A tryptophan, set in a helix among arginines and a lysine, is the most distinctive residue of this site on the FAD assembly factor SdhE from Stenotrophomonas. The binder is an antibody Fv.

Target sequence: MDEATELKRIRWRSRRGMRELDRLFDRYLDHAWATAPTAERAVFLRMLDCEDDKLWRWSMGYEECPDVELVALLRKIAAMPA

Starting design: VH: QVQLQESGPGLVKPSETLSLTCTVSGGSISDDSYYWGWIRQPPGKGLEWIGSIYHTEDTDYNPSLKSRVTISVDTSKNQFSLKMNSMTAADTAVYYCARLILRRDPKSSGVLLLYIDYWGQGTLVTVSS VL: QSALTQPPSVSGAPGQRVAISCTGSSANIGDDYGVHWYQQLPRTAPKLLIYGSNKRASGVPDRFSGSQSGTSASLVITGLQPEDEADYFCQSFDFIDDAVVFGTGTKVTVL

In silico complex, binder last:
């Protein structure tokens, strides 16, 4: 599977139907995925396995995420252009 | 339990615009769990997805129809709508509104399901001069 | 190009087993997405039968089962009943085309 097709597959996997989470994941895929190290891509894929309400609360700062790698990635995404 | 009901004209002239409304009862269109969609079926033929909308107005359209389709939602009326421009005889079909579920399988990562759990009864739209 | 391929018709006597194939591509049938099945009785709207390739919707008898392997899925009806005479459609999502895609449909005839 070539890189462009893999990105489309990952974009499908990232869908939540929740506008703010969809925007957050699209931001990463649009700006970072193509050049991201394998380790960072693995953290992003693990983020996709988290529950929506947890991701929402962590991204908004309503709850502290205990996973330091997810926190670092969320902060990186928050610094990206919309 | 949720019910979906299509309403709109059964006859449309060629080149004119189809407008259909789906009224949702027994549930809320603003429920975060669901997308709302339109599917059509020409008489005696298969099913074609037209498009879907989320209650925050995010839309997805069938690429083959995208240039002439608009789907909208009115959360205050618990309704969503289809507008399809430039109708031709090939657009004669039963039009269904539908509730779609997007769900990740809780027992395995990476399996994402998008399926229809409720269909409206359908309304026949005939395009005839 | 977005229809999933199904046989146009299958038939069986009451009590027999019938199987309906649904063939797609790696863009729409695979390990990361499910295949869903709908039953459409004559002159009615479709109803959900199977979701997630092998899960029965509420109220669906266990003589209906689904499976998926590679780029294909299958719906099996065992103990065929006269009321099973209907059109059956598979459905998935195509991530290349960003589209919900349906199968071409299979008419099941009970002899």
């Amino acid at each position: 599977m070539d890189e462009a097709t893999e990105l489309k597959r990952i974009r499908w996997r990232s869908r939540r139907g929740m506008r703010e989470l969809d925007r957050l994941f699209d931001r990463y895929l649009d700006h970072a995925w193509a050049t991201a190290p394998t380790a960072e891509r693995a953290v992003f894929l693990r983020m996709l396995d988290c529950e929506d309400d947890k991701l929402w609360r962590w991204s908004m700062g309503y709850e502290e995420c205990p996973d330091v790698e997810l926190v670092a990635l969320l902060r990186k995404i928050a610094a990206m252009p919309a | 339990q949720v019910q979906l009901q299509e309403s709109g004209p059964g006859l449309v002239k060629p080149s004119e615009t189809l407008s259909l409304t789906c009224t949702v009862s027994g549930g809320s269109i603003s429920d975060d769990s669901y997308y709302w969609g339109w599917i059509r079926q020409p008489p005696g033929k298969g099913l074609e997805w037209i498009g879907s909308i989320y209650h925050t107005e995010d839309t997805d359209y069938n690429p083959s129809l995208k240039s002439r389709v608009t789907i909208s939602v009115d959360t205050s009326k618990n309704q969503f709508s289809l507008k399809m421009n430039s109708m031709t005889a090939a657009d004669t079909a039963v039009y269904y509104c539908a509730r779609l579920i997007l769900r990740r399988d809780p027992k395995s990562s990476g399996v994402l399901l998008l399926y229809i759990d409720y269909w409206g009864q359908g309304t026949l739209v005939t395009v005839s001069s | 190009q977005s229809a999933l391929t199904q046989p146009p018709s299958v038939s069986g006597a009451p009590g027999q087993r019938v199987a309906i194939s649904c063939t797609g591509s790696s863009a729409n049938i695979g390990d990361d997405y499910g295949v869903h099945w709908y039953q459409q009785l004559p002159r009615t709207a479709p109803k959900l039968l199977i979701y997630g390739s092998n899960k029965r919707a509420s109220g669906v008898p266990d003589r209906f089962s689904g499976s998926q392997s590679g780029t294909s899925a299958s719906l099996v009806i065992t103990g065929l009943q006269p009321e099973d005479e209907a059109d059956y459609f598979c459905q998935s999502f195509d991530f290349i085309d960003d589209a919900v895609v349906f199968g071409t449909g299979t008419k099941v005839t009970v002899l």

Every structure and outcome here is a computed prediction, untested by experiment. Antibody residues carry H: for the heavy chain or L: for the light, numbered sequentially along each chain, and unprefixed residues are the target's. Each variant is made from, and compared with, the baseline, meaning the best design so far.

Q: What happens on changing L:phenylalanine 95 to tryptophan in CDR-L3?

A: Predicted affinity is lower. Neither the starting design nor this variant is placed reliably on the target, so no contacts explain the cost of the larger ring.

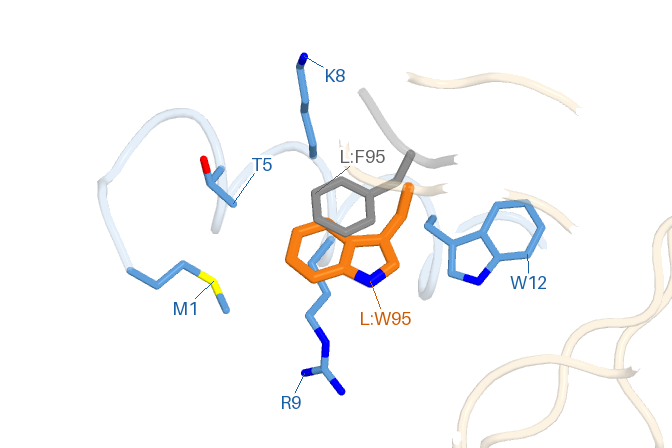
L:phenylalanine 95 to tryptophan is shown with Lys8, Arg9 and Trp12, the old side chain in gray, the new in orange and target residues in blue. These views use one predicted model apiece and draw its polar contacts as dashes; some don't hold up in repeat predictions, and the text doesn't count them.

Q: What about H:leucine 102 to arginine in CDR-H3, with L:phenylalanine 95 to leucine and L:isoleucine 96 to threonine in CDR-L3?

A: The set is predicted to diminish binding. It adds positive charge and removes hydrophobic surface, but without a dependable pose the cause is unclear.

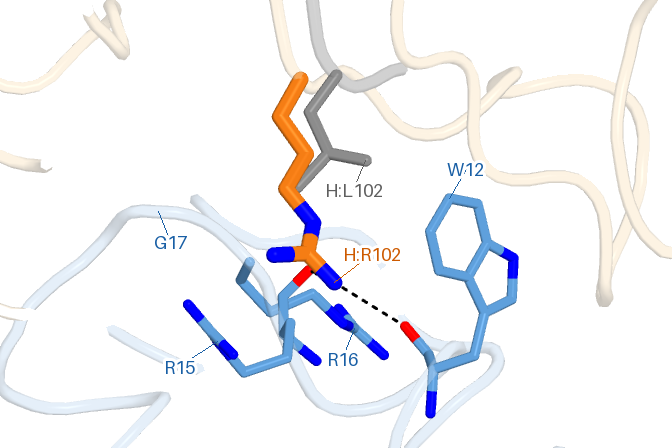
H:leucine 102 to arginine appears with Trp12, Arg15 and Arg16.

Q: Does changing H:serine 109 to glycine in CDR-H3 matter?

A: It is predicted to be harmless but no improvement, so the starting design stays. The serine hydroxyl is gone, and the antibody's placement remains uncertain.

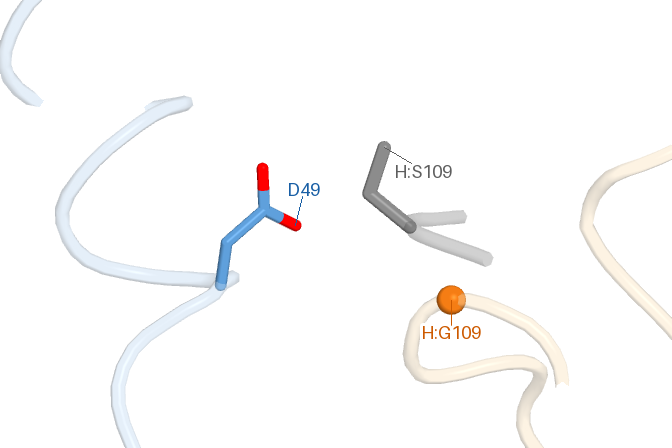
H:serine 109 to glycine is drawn with Asp49.

Q: How does H:tyrosine 54 to asparagine in CDR-H2 fare?

A: It is predicted to boost binding, and this variant becomes the baseline. A credible pose now emerges, in which H:Asn54 only grazes Gly17 in a target loop. So slight a contact explains little, though a small polar amide may fit there more easily than a bulky ring.

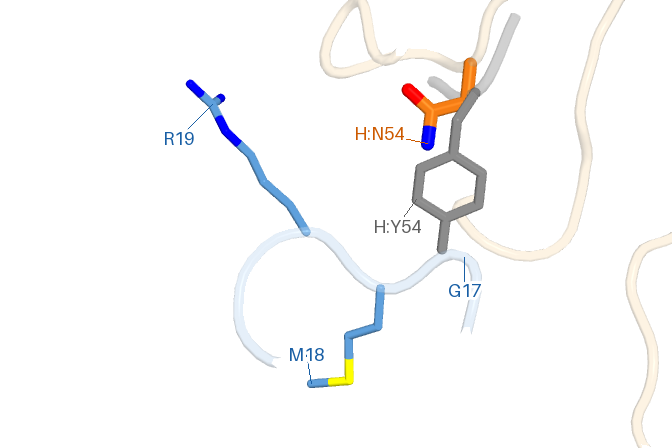
H:tyrosine 54 to asparagine is shown with Gly17, Met18 and Arg19.

Q: What comes of combining H:tyrosine 35 to proline in CDR-H1, H:aspartate 58 to serine in CDR-H2 and L:aspartate 32 to asparagine in CDR-L1?

A: Together they are predicted to be very damaging. In the baseline, H:Tyr35 hydrogen bonds to Arg15 and rests against Gly17. H:Asp58 forms a salt bridge with Arg15, albeit near the like-charged Asp22, while L:Asp32 pairs with Arg9 and touches Arg13. The variant has no reliable pose, plausibly because these arginines lose their partners, but no single substitution can be blamed.

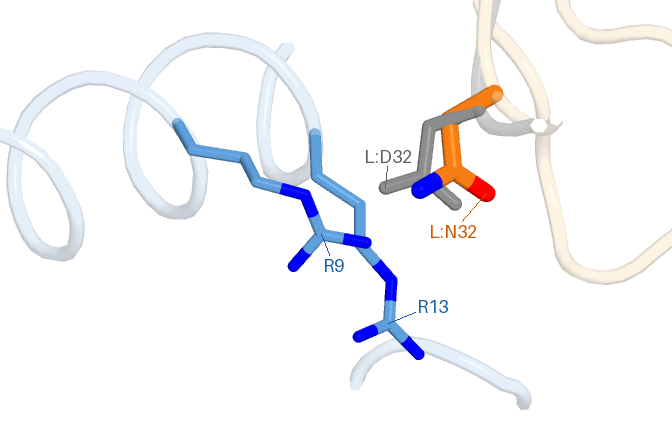
L:aspartate 32 to asparagine appears with Arg9 and Arg13.

Q: What does L:phenylalanine 95 to tryptophan do on this baseline?

A: Predicted affinity is much lower. L:Phe95 lies against Thr5, Lys8, Arg9 and Trp12 on the target helix, and with tryptophan the pose becomes uncertain. The larger ring may be hard to accommodate in this background.

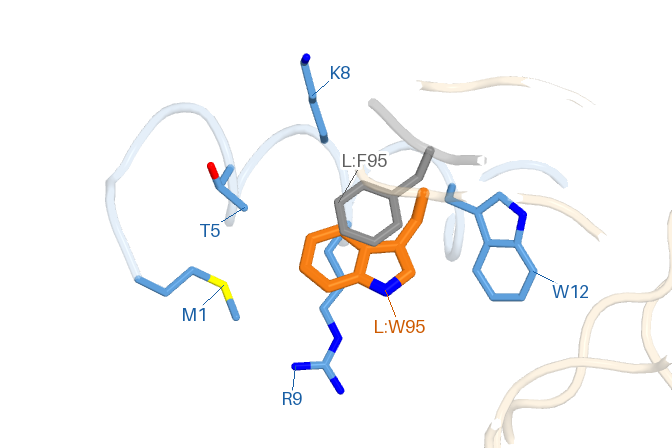
L:phenylalanine 95 to tryptophan is drawn with Thr5, Lys8, Arg9 and Trp12.

Q: And H:arginine 104 to threonine in CDR-H3?

A: This is predicted to be harmful. H:Arg104 hydrogen bonds to the Arg13 backbone, despite sitting near the positive Arg16. Threonine only brushes Arg16 and Asp52, although H:Ser109 gains a hydrogen bond to the Asp49 backbone. Removing repulsion seems insufficient when the replacement is too short to bond.

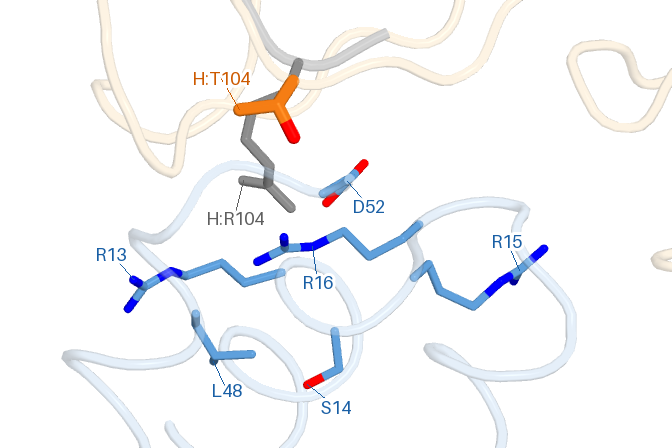
H:arginine 104 to threonine is shown with Arg13, Arg16 and Asp52.

Q: What follows from H:arginine 104 to glutamine and H:leucine 112 to isoleucine in CDR-H3, plus L:phenylalanine 95 to tryptophan?

A: The combination is predicted to be advantageous, and all three substitutions carry forward. In place of arginine's bond to Arg13, H:Gln104 hydrogen bonds to the backbones of Cys50 and Asp52 and to the Asp52 side chain, and lies against Glu51 and Asp52. Its neutral amide can donate and accept hydrogen bonds without repelling Arg16.

H:Ile112 keeps leucine's contact with Trp12 and adds Arg13 and Arg16, while L:Trp95 keeps phenylalanine's contacts and adds Met1. Elsewhere H:Ser109 meets Glu51, H:Tyr35 leaves Gly17, and H:Asp58 parts from Arg15 and Asp22. Since L:Trp95 alone is unfavorable in both earlier backgrounds, it may depend on its companions or simply be carried by them.

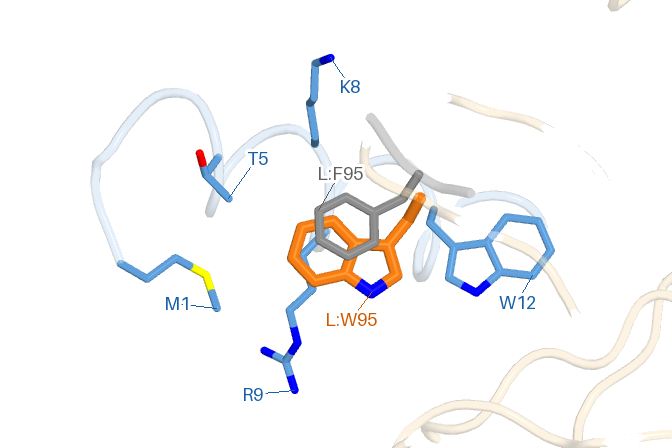
L:phenylalanine 95 to tryptophan appears with Met1, Thr5, Lys8, Arg9 and Trp12.

Q: What is the effect of L:isoleucine 96 to threonine in CDR-L3?

A: It is predicted to diminish binding sharply. L:Ile96 hydrogen bonds to Lys8 through its own backbone, which threonine could also do, yet the variant has no trustworthy pose. That contact does not explain the loss.

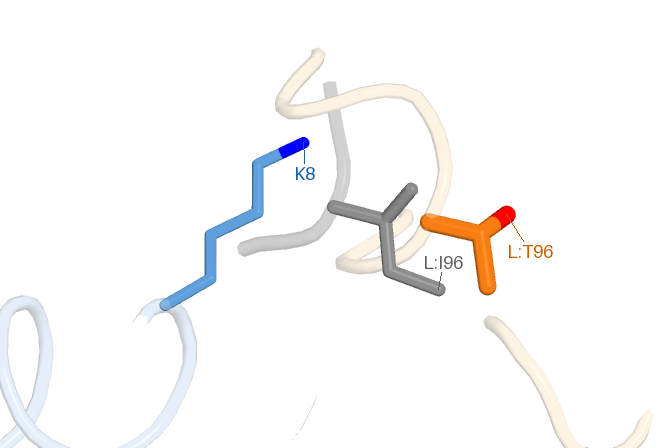
L:isoleucine 96 to threonine is drawn with Lys8.

Q: How about L:phenylalanine 93 to arginine, also in CDR-L3?

A: Predicted affinity is lower. Both side chains touch Trp12, but arginine brings positive charge close to Arg15. Although H:Asp58 regains its salt bridge with Arg15, H:Leu102, H:Ile112 and H:Leu114 all lose contact with Trp12. The charge probably disturbs the hydrophobic cluster around that ring.

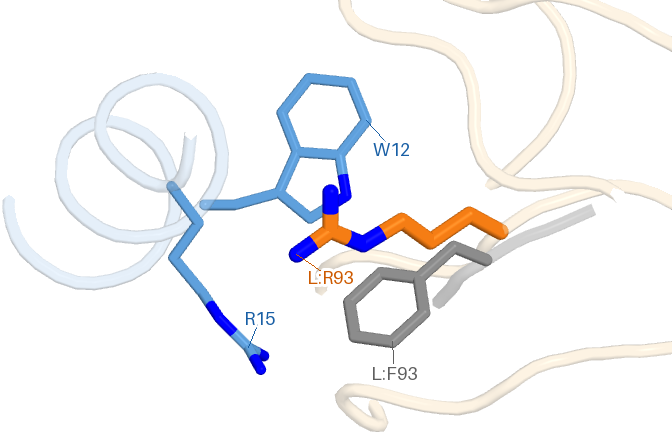
L:phenylalanine 93 to arginine is shown with Trp12 and Arg15.

Q: What does reverting H:glutamine 104 to arginine do?

A: The reversion is predicted to be very harmful. Glutamine's hold on Cys50, Glu51 and Asp52 gives way to an uncertain pose. This isolates H:Gln104 as important in this background, probably because its amide suits that stretch better than a long cation near Arg16.

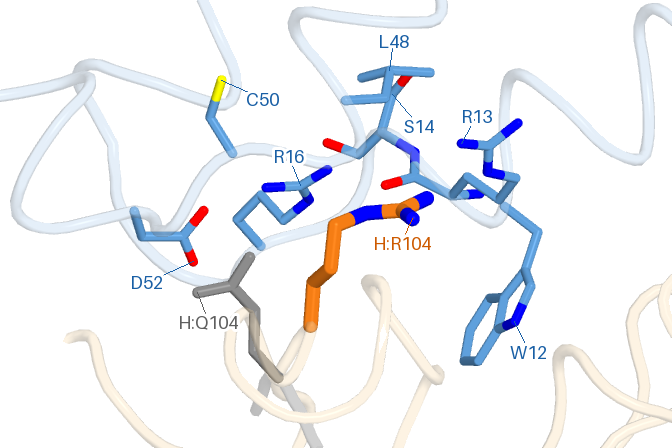
H:glutamine 104 to arginine is laid onto the earlier design's pose, with Arg16, Cys50 and Asp52.

Q: What results from L:tyrosine 33 to phenylalanine in CDR-L1?

A: Predicted affinity is far lower. The ring still meets Trp12, but the hydrogen bond to Arg9 is gone. H:Leu102 loses Trp12 and Arg16, and H:Gln104 loses Glu51. New bonds from H:Gln104 to Arg16 and from L:Asp98 to Lys8 and Trp12 apparently do not compensate.

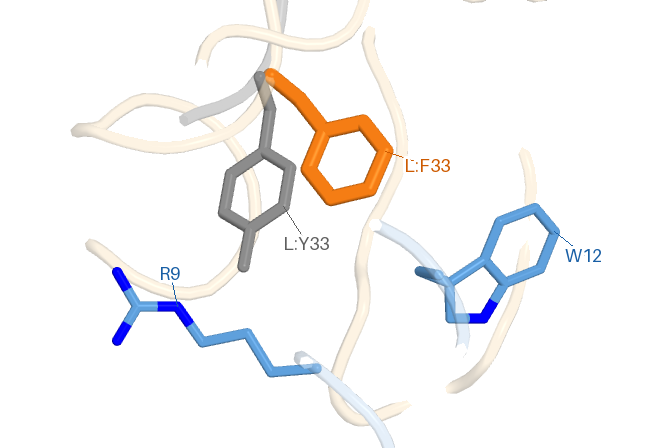
L:tyrosine 33 to phenylalanine appears with Arg9 and Trp12.

Q: How do H:aspartate 32 to asparagine in CDR-H1, H:serine 109 to arginine and L:aspartate 32 to glutamine fare together?

A: They are predicted to be damaging. H:Asn32 skims Gly17 as aspartate does, and H:Arg109 adds Asp49 to serine's contact with Glu51. L:Gln32 touches Arg9 but cannot keep the salt bridge, while H:Gln104 loses Glu51 and its bond to the Asp52 side chain. The missing charge pair may matter, but its share is not isolated.

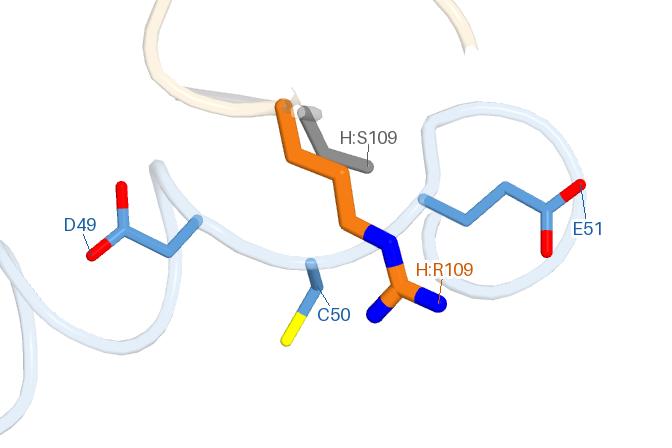
H:serine 109 to arginine is drawn with Asp49, Cys50 and Glu51.

Q: What does H:serine 109 to glycine do in the present background?

A: Here it is predicted to diminish binding. Serine's contact with Glu51 is replaced by a hydrogen bond from the glycine backbone to Arg16, and L:Ile96 gains Thr5. H:Gln104 again loses Glu51 and its bond to the Asp52 side chain. Glycine may loosen the loop, a cost perhaps hidden in the poorly placed starting design.

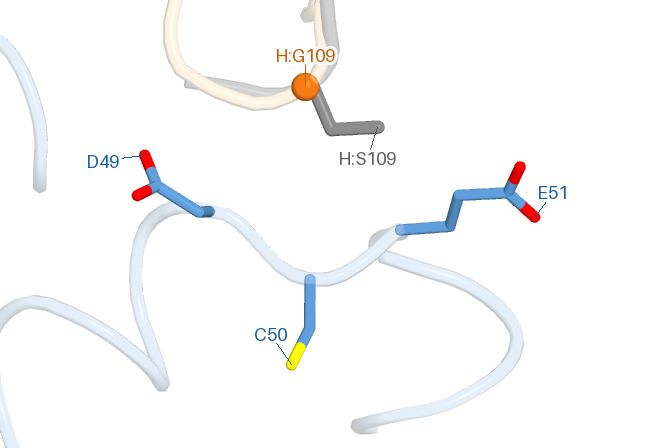
H:serine 109 to glycine is shown with Asp49, Cys50 and Glu51.

Q: What of H:aspartate 32 to valine and H:tyrosine 35 to tryptophan in CDR-H1, with H:glycine 110 to tryptophan in CDR-H3?

A: This trio is predicted to be severely harmful. The original residues make only glancing contacts: H:Asp32 with Gly17, H:Tyr35 with Arg15, and H:Gly110 with Arg13, Leu48 and Asp49. The variant cannot be placed reliably, perhaps because light contact does not mean room for a bulky ring.

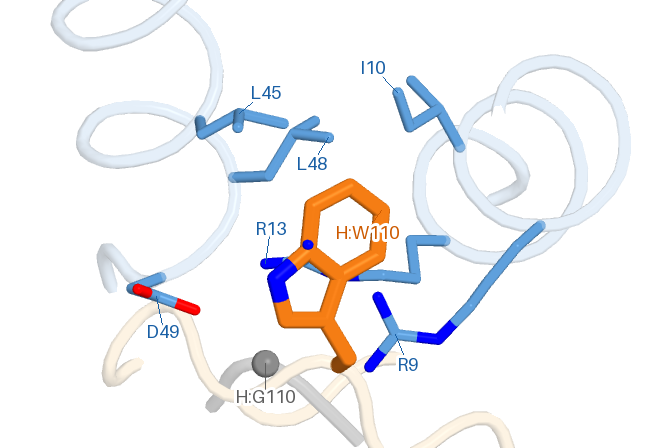
H:glycine 110 to tryptophan is laid onto the earlier design's pose, with Arg13, Leu48 and Asp49.

Q: Does H:leucine 114 to isoleucine in CDR-H3 make a difference?

A: Predicted affinity is much lower. H:Leu114 rests against Trp12, whereas the isoleucine variant has no dependable pose. The two are the same size, so branching nearer the backbone may upset the local fit or the loop's shape.

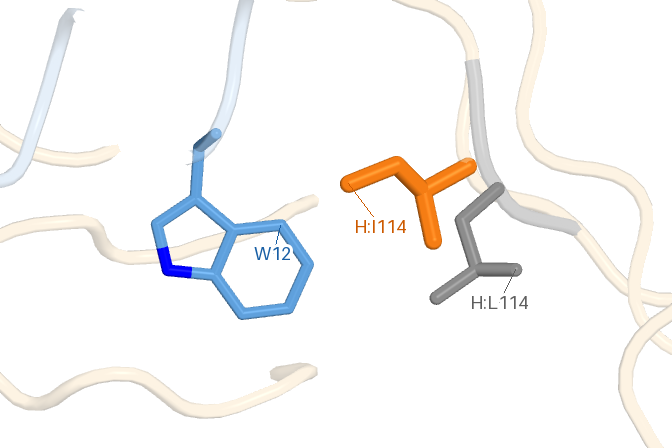
H:leucine 114 to isoleucine appears with Trp12.

Q: What results from L:tyrosine 33 to threonine?

A: It is predicted to boost binding greatly, and this variant becomes the baseline. Threonine keeps the Trp12 contact without tyrosine's hydrogen bond to Arg9. Neighboring L:Asp32 now lies against Arg9 and hydrogen bonds through its backbone to Trp12, and H:Leu102 trades Arg16 for Gly17. H:Ser109 leaves Glu51, and H:Gln104 loses its bond to the Asp52 side chain.

Phenylalanine also lacks the Arg9 bond, so that bond cannot explain both outcomes. The large ring may be worthwhile only with its hydroxyl, while a smaller residue may let CDR-L1 settle closer to the helix.

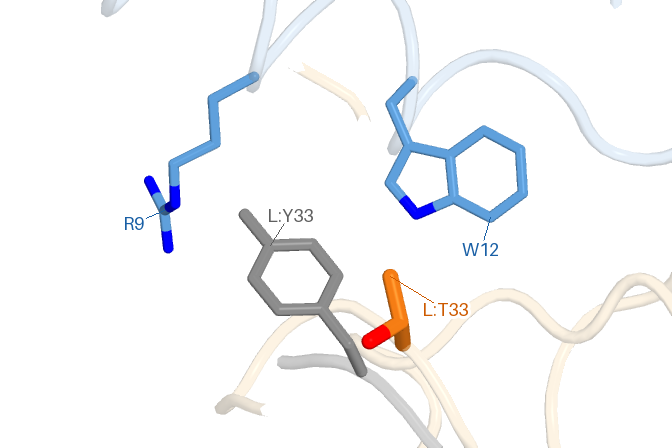
L:tyrosine 33 to threonine is drawn with Arg9 and Trp12.

Q: What happens with H:arginine 103 to glutamine in CDR-H3, L:aspartate 32 to asparagine and L:phenylalanine 93 to leucine?

A: The set is predicted to be highly damaging, and the pose shifts. H:Gln103 loses arginine's faint contact with Arg16, while L:Leu93 still meets Trp12. L:Asn32 stays against Arg9 with a hydrogen bond replacing the salt bridge, and its backbone bond to Trp12 disappears. H:Gln104 leaves the Cys50 and Asp52 backbones for Arg13 and the Leu48 backbone. Two anchors seem disturbed, though the responsible substitution is unknown.

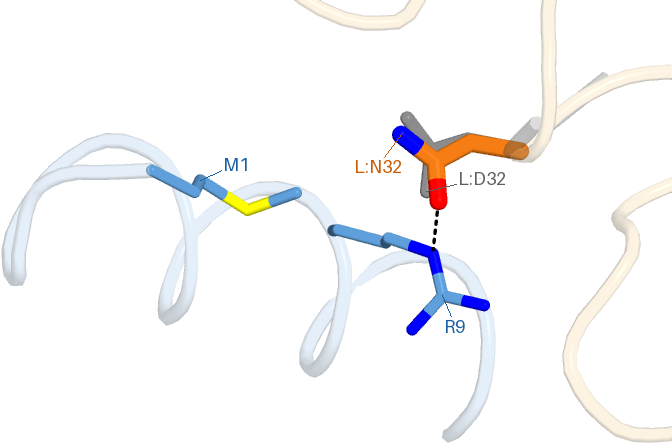
L:aspartate 32 to asparagine is shown with Met1 and Arg9, the old binder laid onto the new pose.

Q: Which design is best overall?

A: It is the one carrying H:Asn54, H:Gln104, H:Ile112, L:Thr33 and L:Trp95. Its predicted affinity is far higher than the starting design's, and its interface is modelled with confidence.

Final design: VH: QVQLQESGPGLVKPSETLSLTCTVSGGSISDDSYYWGWIRQPPGKGLEWIGSINHTEDTDYNPSLKSRVTISVDTSKNQFSLKMNSMTAADTAVYYCARLILRQDPKSSGVILLYIDYWGQGTLVTVSS VL: QSALTQPPSVSGAPGQRVAISCTGSSANIGDDTGVHWYQQLPRTAPKLLIYGSNKRASGVPDRFSGSQSGTSASLVITGLQPEDEADYFCQSFDWIDDAVVFGTGTKVTVL

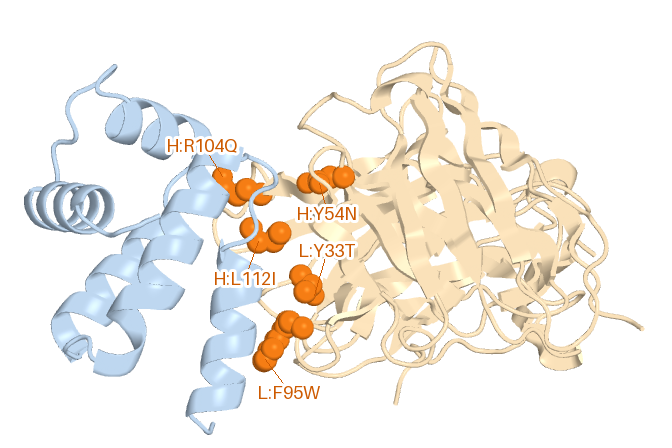
The whole final complex has the target in pale blue, the binder in pale orange and side chains that differ from the start as orange spheres.

Q: What does this target want from a binder?

A: The predictions favor a snug, mostly hydrophobic enclosure for Trp12, built from H:Leu102, H:Ile112, L:Phe93, L:Trp95 and the small L:Thr33. Shape matters here: H:Leu114 and L:Ile96 are best kept, and L:Trp95 is supported only in combination.

Around that core, they favor acidic partners for the target's arginines, with L:Asp32 facing Arg9 and H:Asp60 of CDR-H2 facing Arg15, although neither is tested alone. Neutral polar side chains suit the backbone from Asp49 to Asp52, where H:Gln104 bonds to Cys50 and Asp52, and H:Ser109 to Asp49. Beside Gly17, the small H:Asn54 is preferred to tyrosine.

They disfavor arginine in place of H:Gln104 or L:Phe93, near the target's own positive charges, along with phenylalanine in place of L:Thr33 and glycine in place of H:Ser109. Combinations that strip the arginines of acidic partners, or add bulky rings at the lightly contacting rim, are also predicted to diminish binding.